The binder, an antibody Fv, covered a helical surface of the large ribosomal subunit protein uL29 from Pseudomonadota, where exposed hydrophobic side chains lay among lysines and arginines. All structures and effects on binding described here came from a model, and none was measured in an assay.

Target sequence: MKAEELRKKNSKELQQELDELLKEQFKLRMQKGSGQMSNPARFKTVRRDIARIKTIMTEMGNKA

Starting design: VH: QVQLQESGPGLVKPSETLSLTCAVSGHTITRLDIWGWIRQPPGRGLEWIGSIFVGVGTATNPSLKSRATISVDTSKNQFSLKLNSVTAADTAVYYCARIDPVTQAFEYWGQGTLVTVSS VL: DIQLTQSPSFLSASVGDRVTIICRASQGIDDELAWYQQKPGKAPKLLIYAASSLQSGVPSRFSGSGSGTEFTLTISSLQPEDFATYYCQQSDSFPTTFGQGTKVEIK

Here is the predicted structure of the unmutated complex.
Amino acid sequence: MKAEELRKKNSKELQQELDELLKEQFKLRMQKGSGQMSNPARFKTVRRDIARIKTIMTEMGNKA
Amino acid sequence: QVQLQESGPGLVKPSETLSLTCAVSGHTITRLDIWGWIRQPPGRGLEWIGSIFVGVGTATNPSLKSRATISVDTSKNQFSLKLNSVTAADTAVYYCARIDPVTQAFEYWGQGTLVTVSS
Amino acid sequence: DIQLTQSPSFLSASVGDRVTIICRASQGIDDELAWYQQKPGKAPKLLIYAASSLQSGVPSRFSGSGSGTEFTLTISSLQPEDFATYYCQQSDSFPTTFGQGTKVEIK
């Protein structure tokens, strides 16, 4: 999801997105450890999106 | 402040089950928290035993997967470790910890409890 | 499993020295590495997460760097309270693993 789409979300919606990405990342780390990862590009995208959401949530807290 | 405290028997006989509980205070265990167990044989390095992602699943060290079970009791605000069929090699200081879901670092640790496996 | 190898296993240094500890991963882990300090009889304490981010409350003389397979922990001016064993830990894949540790002794 692009940063401009994420910035349209309120803090509750951003937290929900973050939670879903964290669940996915946990499953991907398990797949990576067992040698069963079928989509390495998704692992990188999930990490990027988590970092992006954390940055946006920090910006919202600073403005509040 | 989040505080963690391990409890359980300090002496366990070979072939029996090691059972430990971690009491959490200053924080209510909730969905999407990550809690873990780490051990350290005396004078040795750290070994991850496993982690529970509350409401999602568990991951355990493959070297211990068949013997280790991690569970949560939200009514008591505790999580637990059971390690079956212990041997002298399982003698260690056992730590419980809270894992940051984003960084996966072990940010809060209990004080540790020594468990000795001896006949 | 991802093996983490620390070097050196032991070092002895004087107060004020710059100390560098290296952690090498057996495969790429991007920046998913943390550093811990453990004093005798105590639980480990988180120093650095995400390879280079300083944990809150940790003195600024501690810093981390690296990505991929080679990482460093640097203590810019060693203090007497820095006598401890230091561990690296990777979280790129399960099982999460630790380095074997580096014991730092103060001369």
């Amino acid at each position: 999801m692009k940063a401009e789409e994420l910035r349209k979300k309120n803090s509750k919606e951003l937290q929900q997105e973050l939670d879903e990405l964290l669940k996915e990342q946990f499953k991907l780390r398990m797949q990576k450890g067992s040698g069963q990862m079928s989509n390495p590009a998704r692992f990188k995208t999930v990490r990027r999106d988590i970092a992006r959401i954390k940055t946006i949530m920090t910006e919202m807290g600073n403005k509040a | 402040q989040v505080q963690l405290q391990e409890s359980g028997p300090g002496l366990v006989k070979p072939s029996e089950t090691l059972s430990l509980t971690c009491a959490v205070s200053g924080h209510t265990i909730t969905r999407l928290d990550i809690w873990g167990w780490i051990r350290q044989p005396p004078g040795r390095g750290l070994e991850w035993i496993g982690s529970i992602f509350v409401g999602v699943g568990t991951a355990t060290n493959p070297s211990l997967k068949s013997r280790a079970t991690i569970s949560v009791d939200t009514s008591k605000n505790q999580f637990s470790l059971k390690l079956n069929s212990v041997t002298a090699a399982d003698t260690a200081v056992y730590y419980c910890a809270r894992i940051d879901p984003v960084t996966q670092a072990f940010e809060y640790w209990g004080q540790g409890t020594l468990v000795t496996v001896s006949s | 499993d991802i093996q983490l190898t620390q070097s050196p296993s032991f070092l002895s240094a004087s107060v004020g020295d710059r100390v560098t500890i290296i952690c090498r991963a057996s495969q790429g882990i991007d920046d998913e590495l943390a550093w811990y300090q453990q004093k005798p009889g105590k639980a480990p304490k988180l120093l650095i997460y995400a390879a280079s981010s300083l944990q809150s409350g940790v003195p600024s003389r501690f810093s981390g760097s690296g990505s991929g397979t080679e990482f460093t922990l640097t203590i810019s001016s060693l203090q007497p309270e820095d006598f401890a064993t230091y561990y690296c830990q990777q979280s790129d894949s399960f099982p999460t693993t630790f380095g074997q540790g580096t014991k730092v002794e103060i001369k």

Numbering runs sequentially along each chain. Binder residues are marked HC (heavy chain) or LC (light chain), and unmarked residues belong to the target.

## HC L32S and HC F53M

The first mutant changed L to S at HC position 32 and F to M at HC position 53. In CDR-H1 the leucine had rested against D19 and K23, while in CDR-H2 the phenylalanine had covered L22, K23 and F26.

The pair was predicted to be harmless, and the starting design remained the current lead. The serine hydrogen-bonded to D19 and the methionine kept the ring's partners, so both may have been adequate substitutes, though opposing effects could have cancelled.

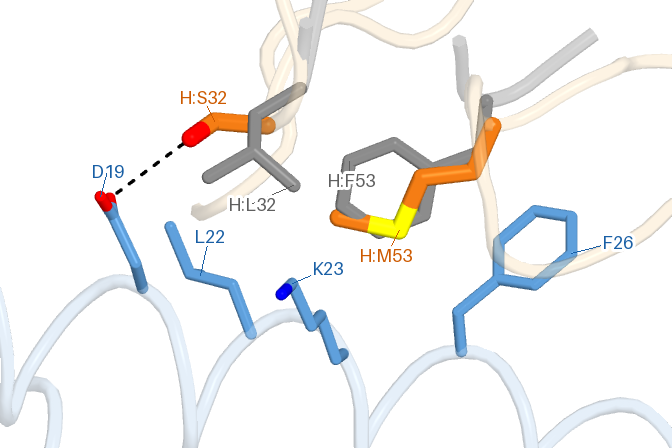
HC F53M and L32S near D19, L22, K23 and F26, with old side chains gray, new ones orange and target residues blue. In every panel, a dashed line is a polar contact in that particular model; some don't hold up in repeat predictions, and the text doesn't count them.

## LC S91W

Next came S to W at LC position 91, in CDR-L3, where the serine had made a backbone hydrogen bond to R29.

This mutant ranked worse than the current lead. The tryptophan kept that bond and leaned against R29, but LC D30 lost its salt bridge to R47, suggesting that the added bulk disturbed nearby contacts.

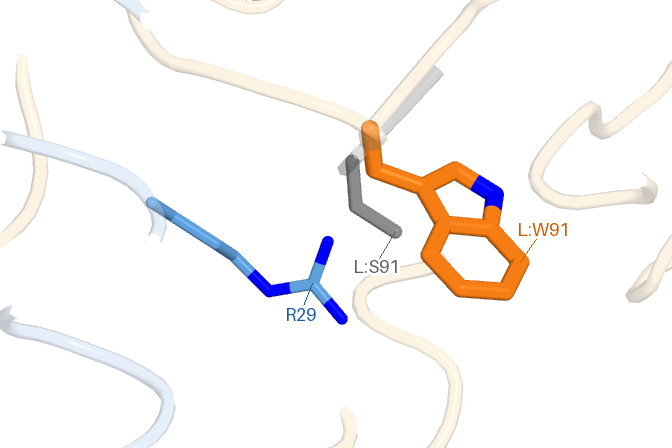
LC S91W beside R29.

## HC L32G

The replacement L to G at HC position 32 removed the side chain lying against D19 and K23.

The modelled interaction got weaker. Glycine only grazed L22, and HC F53 lost L22 and K23, although new contacts appeared elsewhere. Unlike the serine tried earlier, glycine had no side chain to reach D19, which may have left this edge unanchored.

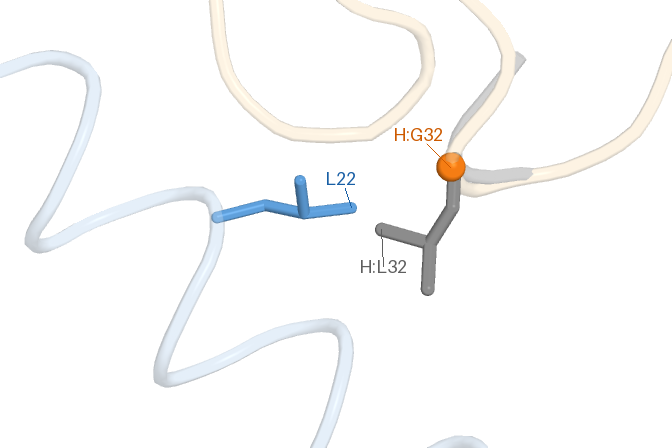
HC L32G near L22, with the old binder overlaid on the new pose.

## HC V102D and LC E32L

This mutant combined V to D at HC position 102 with E to L at LC position 32. The CDR-H3 valine had touched I50 and K54, and the CDR-L1 glutamate had formed salt bridges with R29 and R47.

It ranked better and became the current lead, carrying both replacements forward. HC D102 formed a salt bridge with K54, a hydrogen bond with Q25, and backbone hydrogen bonds with Q25 and R29. LC L32 settled against F43 and R47. The aspartate plausibly suited its polar, basic neighbours and the leucine the exposed ring, but their separate contributions were unknown.

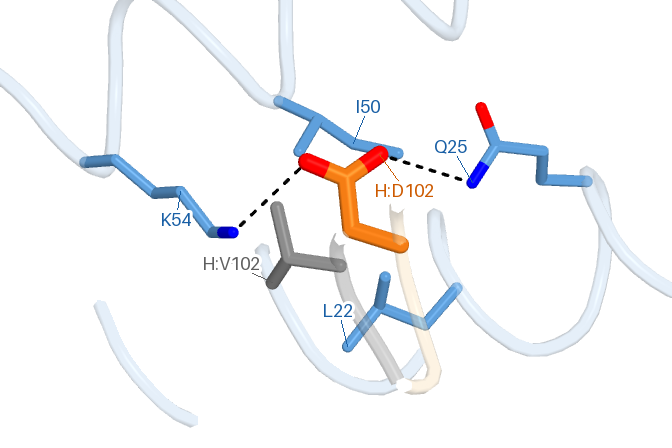
HC V102D among L22, Q25, I50 and K54.

## HC F53W and HC D102G

Here F to W at HC position 53 accompanied D to G at HC position 102. The phenylalanine had contacted L22, K23 and F26, and the aspartate Q25, R29 and K54.

Together they were predicted to be very harmful. The tryptophan shifted onto Q25, F26 and R29, the glycine merely brushed I50, and LC F94 lost its backbone hydrogen bond to R29. Either the larger ring or the missing polar network could have been responsible.

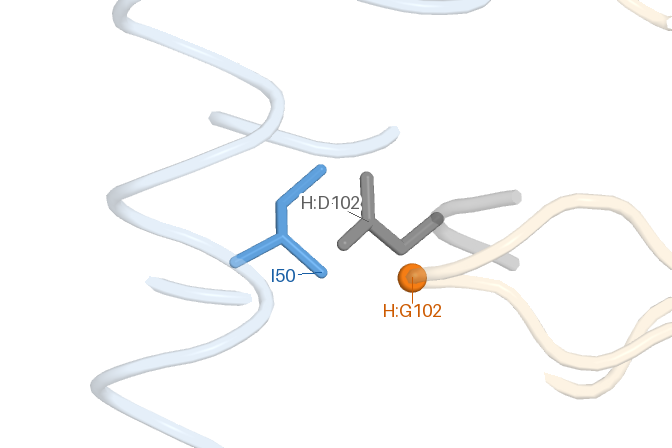
HC D102G near I50, with the old binder superimposed on the new pose.

## HC F53W

F to W at HC position 53 was then made alone, again replacing the ring over L22, K23 and F26.

The mutant ranked far worse. Tryptophan retained only F26, while HC I34 lost F26 and HC A59 lost M30. The site apparently could not fit the larger ring. Because this replacement sufficed for a large drop, the preceding mutant revealed little about HC G102.

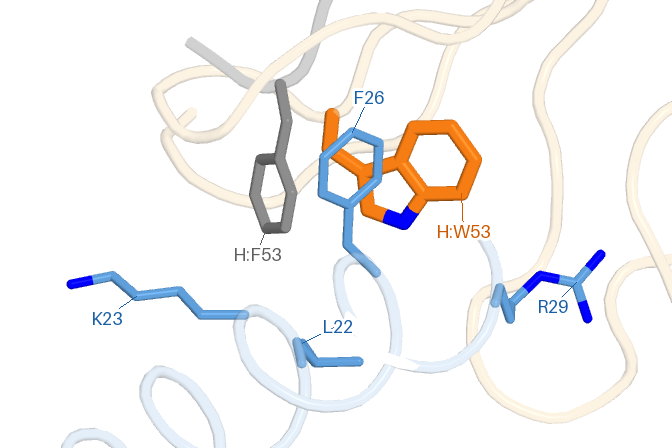
HC F53W with L22, K23, F26 and R29.

## HC D100S

The replacement D to S at HC position 100 altered a CDR-H3 residue with no steady target contact.

The modelled interaction became much weaker. Serine made no steady contact either, yet HC P101 lost L22, HC I34 lost F26 and HC A59 lost M30. Direct contacts could not explain this; the aspartate may have supported the loop's shape or complemented the target's positive charge.

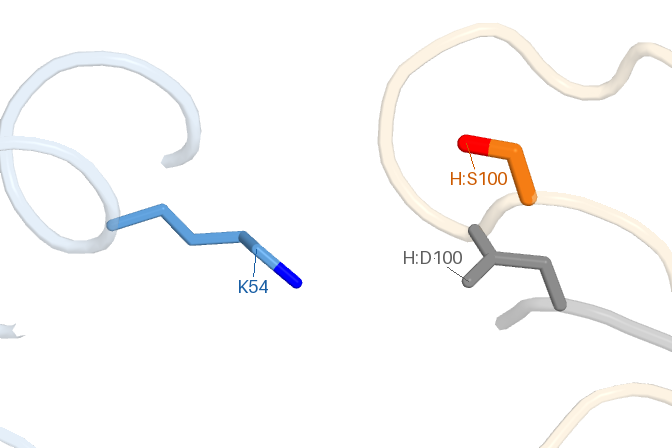
HC D100S and the target's K54.

## LC D92G

In CDR-L3, D to G at LC position 92 removed a salt bridge to K32.

This was predicted to be highly harmful, and the binder could no longer be placed with confidence. Losing the charge pair or loosening the loop might have been the cause, but no reliable structure was available to tell.

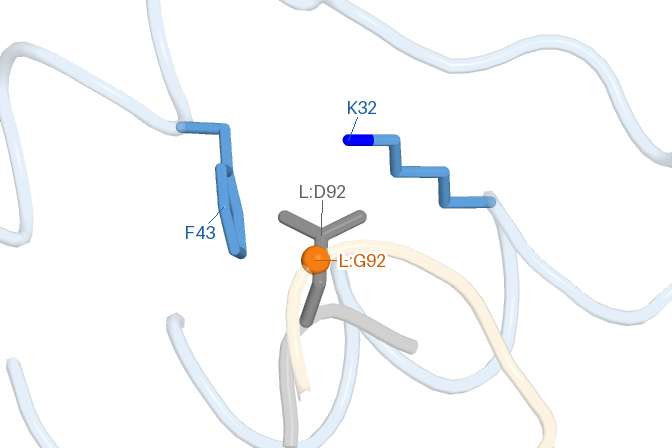
LC D92G with K32 and F43.

## HC A59F and LC D92R

A to F at HC position 59 was paired with D to R at LC position 92. The CDR-H2 alanine had sat against F26 and M30, and the aspartate had paired with K32.

The result ranked far below the current lead, and its binding geometry was uncertain. Arginine could have repelled K32, consistent with a need for the aspartate. The phenylalanine might also have crowded its site, but was never tested alone.

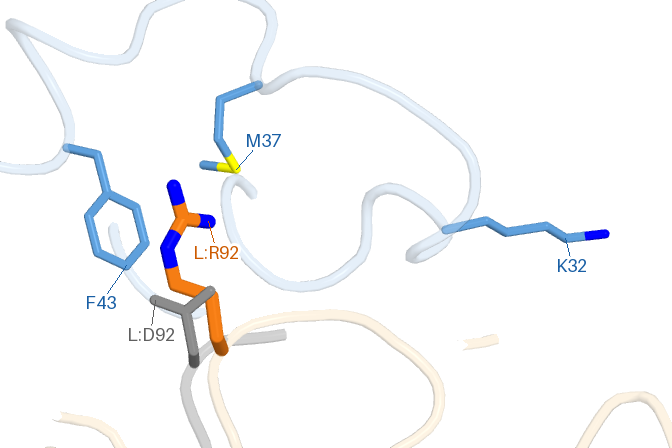
LC D92R with K32, M37 and F43.

## HC G57E

G to E at HC position 57 added a side chain to a CDR-H2 residue that had only skimmed F26.

The modelled interaction got stronger, and this mutant became the current lead. The glutamate lay along F26 and M30 and formed a salt bridge with K27. It probably suited the site twice over, with its methylenes covering hydrophobic surface and its carboxylate meeting a lysine.

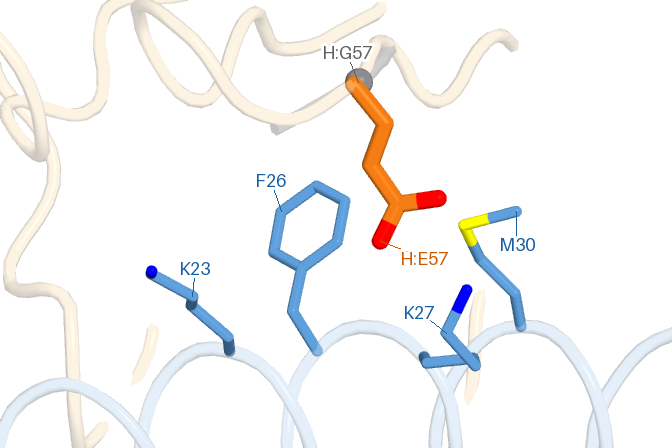
HC G57E among K23, F26, K27 and M30.

## HC Q104L and LC D31A

This mutant carried Q to L at HC position 104 and D to A at LC position 31. The CDR-H3 glutamine had rested on R29, and the CDR-L1 aspartate had formed a salt bridge with R47.

It ranked much worse. The leucine still touched R29, but the alanine had no lasting partner and LC L32 lost F43. The missing salt bridge was a plausible cause, as was removing a polar group beside an arginine.

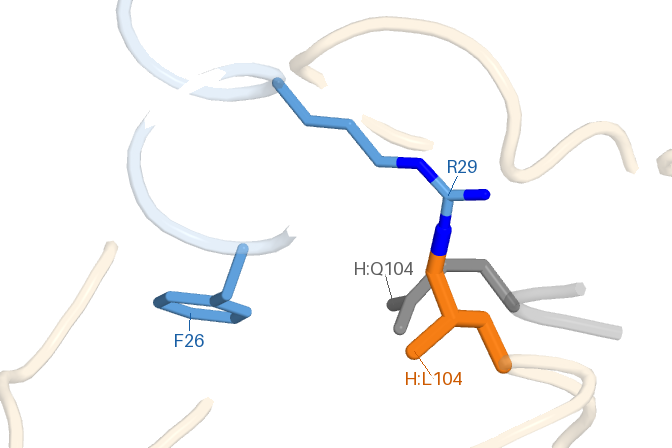
HC Q104L near F26 and R29.

## HC S51D and LC D31K

S to D at HC position 51 was combined with D to K at LC position 31. The CDR-H2 serine had scarcely reached F26, whereas the aspartate had paired with R47.

The combination was predicted to be harmful. HC D51 pressed against F26, LC K31 found no stable contact, and HC D102 lost hydrogen bonds to Q25 and R29. A carboxylate against a hydrophobic ring and a lysine near R47 could each have been unfavorable.

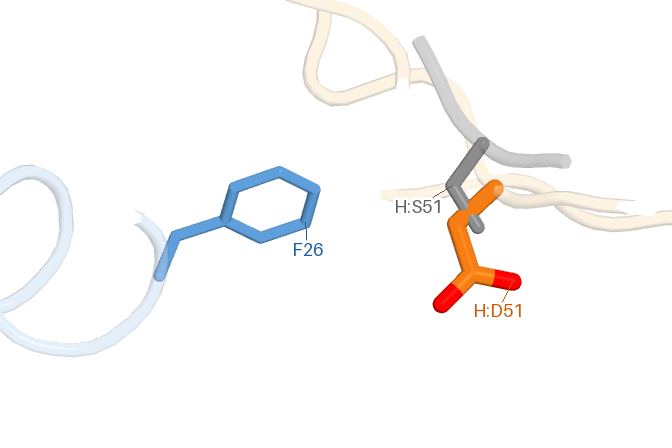
HC S51D beside F26.

## HC T58V

T to V at HC position 58 changed a CDR-H2 residue in marginal contact with M30.

The mutant ranked about level with the current lead, which was retained. The similarly sized valine stayed just as peripheral, so the hydroxyl probably mattered little.

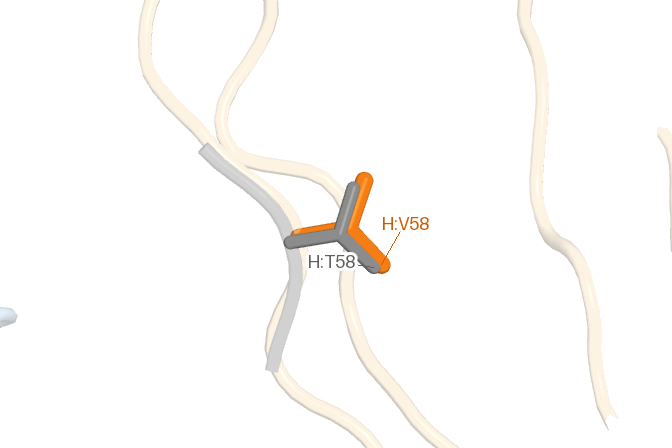
HC T58V, with no target residue near enough to draw.

## HC I34R and LC D30W

I to R at HC position 34 came with D to W at LC position 30. The CDR-H1 isoleucine had contacted F26, and the CDR-L1 aspartate had formed a salt bridge with R47.

The modelled interaction weakened greatly, and no dependable placement emerged. A positive charge at a hydrophobic contact and the loss of an acid facing R47 were both possible, unseparated causes.

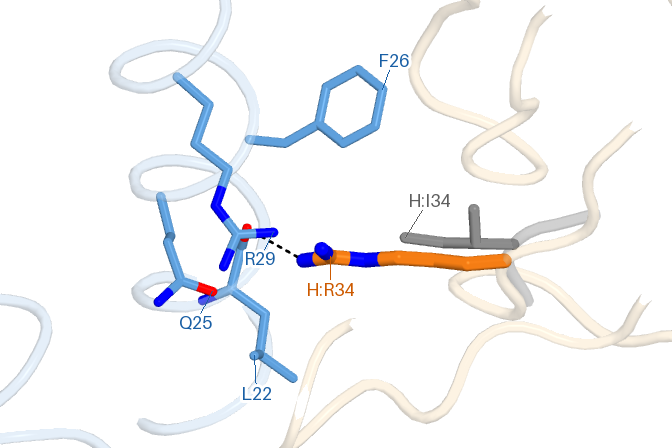
HC I34R with L22, Q25, F26 and R29.

## HC S51E

S to E at HC position 51 lengthened the side chain that had just reached F26.

This mutant ranked worse. The glutamate contacted F26 and gained a salt bridge with R29, but HC I34 lost F26, HC A59 lost M30 and HC D102 lost its backbone bond to Q25. As with the earlier aspartate, a larger, charged residue here seemed to unsettle existing contacts.

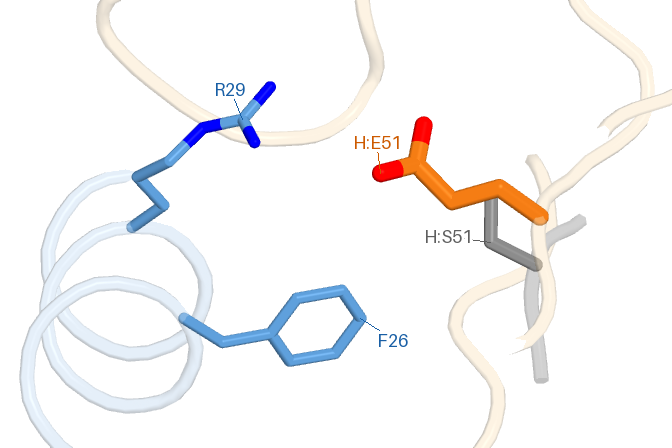
HC S51E with F26 and R29.

## What the predictions favored

The best design carried HC G57E, HC V102D and LC E32L. It ranked far better than the start, with a confidently predicted interface.

Final design: VH: QVQLQESGPGLVKPSETLSLTCAVSGHTITRLDIWGWIRQPPGRGLEWIGSIFVGVETATNPSLKSRATISVDTSKNQFSLKLNSVTAADTAVYYCARIDPDTQAFEYWGQGTLVTVSS VL: DIQLTQSPSFLSASVGDRVTIICRASQGIDDLLAWYQQKPGKAPKLLIYAASSLQSGVPSRFSGSGSGTEFTLTISSLQPEDFATYYCQQSDSFPTTFGQGTKVEIK

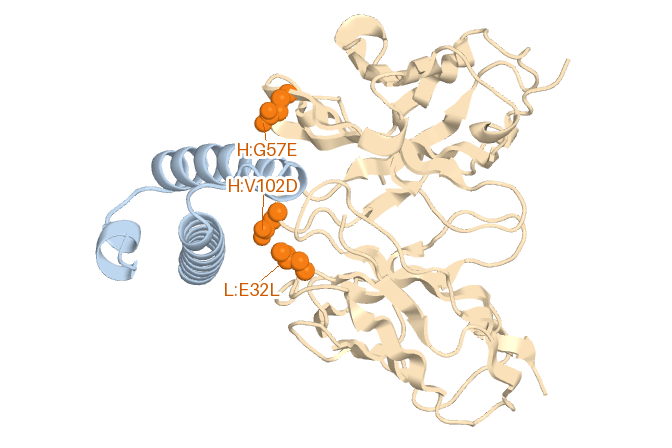
The whole final complex, with the target pale blue, the binder pale orange and side chains differing from the start as orange spheres.

The predictions favored snug hydrophobic cover over L22, F26 and M30, supplied by HC I34, F53, A59 and P101 and by LC F94, which also joined R29 through a backbone hydrogen bond. LC L32 covered F43. Around this core they favored acids facing basic residues: HC E57 at K27, HC D102 at K54, LC D92 at K32, and LC D30 and D31 at R47. HC D100 was worth keeping despite its lack of steady contact.

They disfavored tryptophan at HC 53 or LC 91, glycine at HC 32 or LC 92, and acids at HC 51. Mutants that removed an acid facing R47 also fared poorly, except when leucine at LC 32 arrived with HC D102, though all of these carried a second replacement. A new salt bridge was favored where it left the surrounding contacts intact.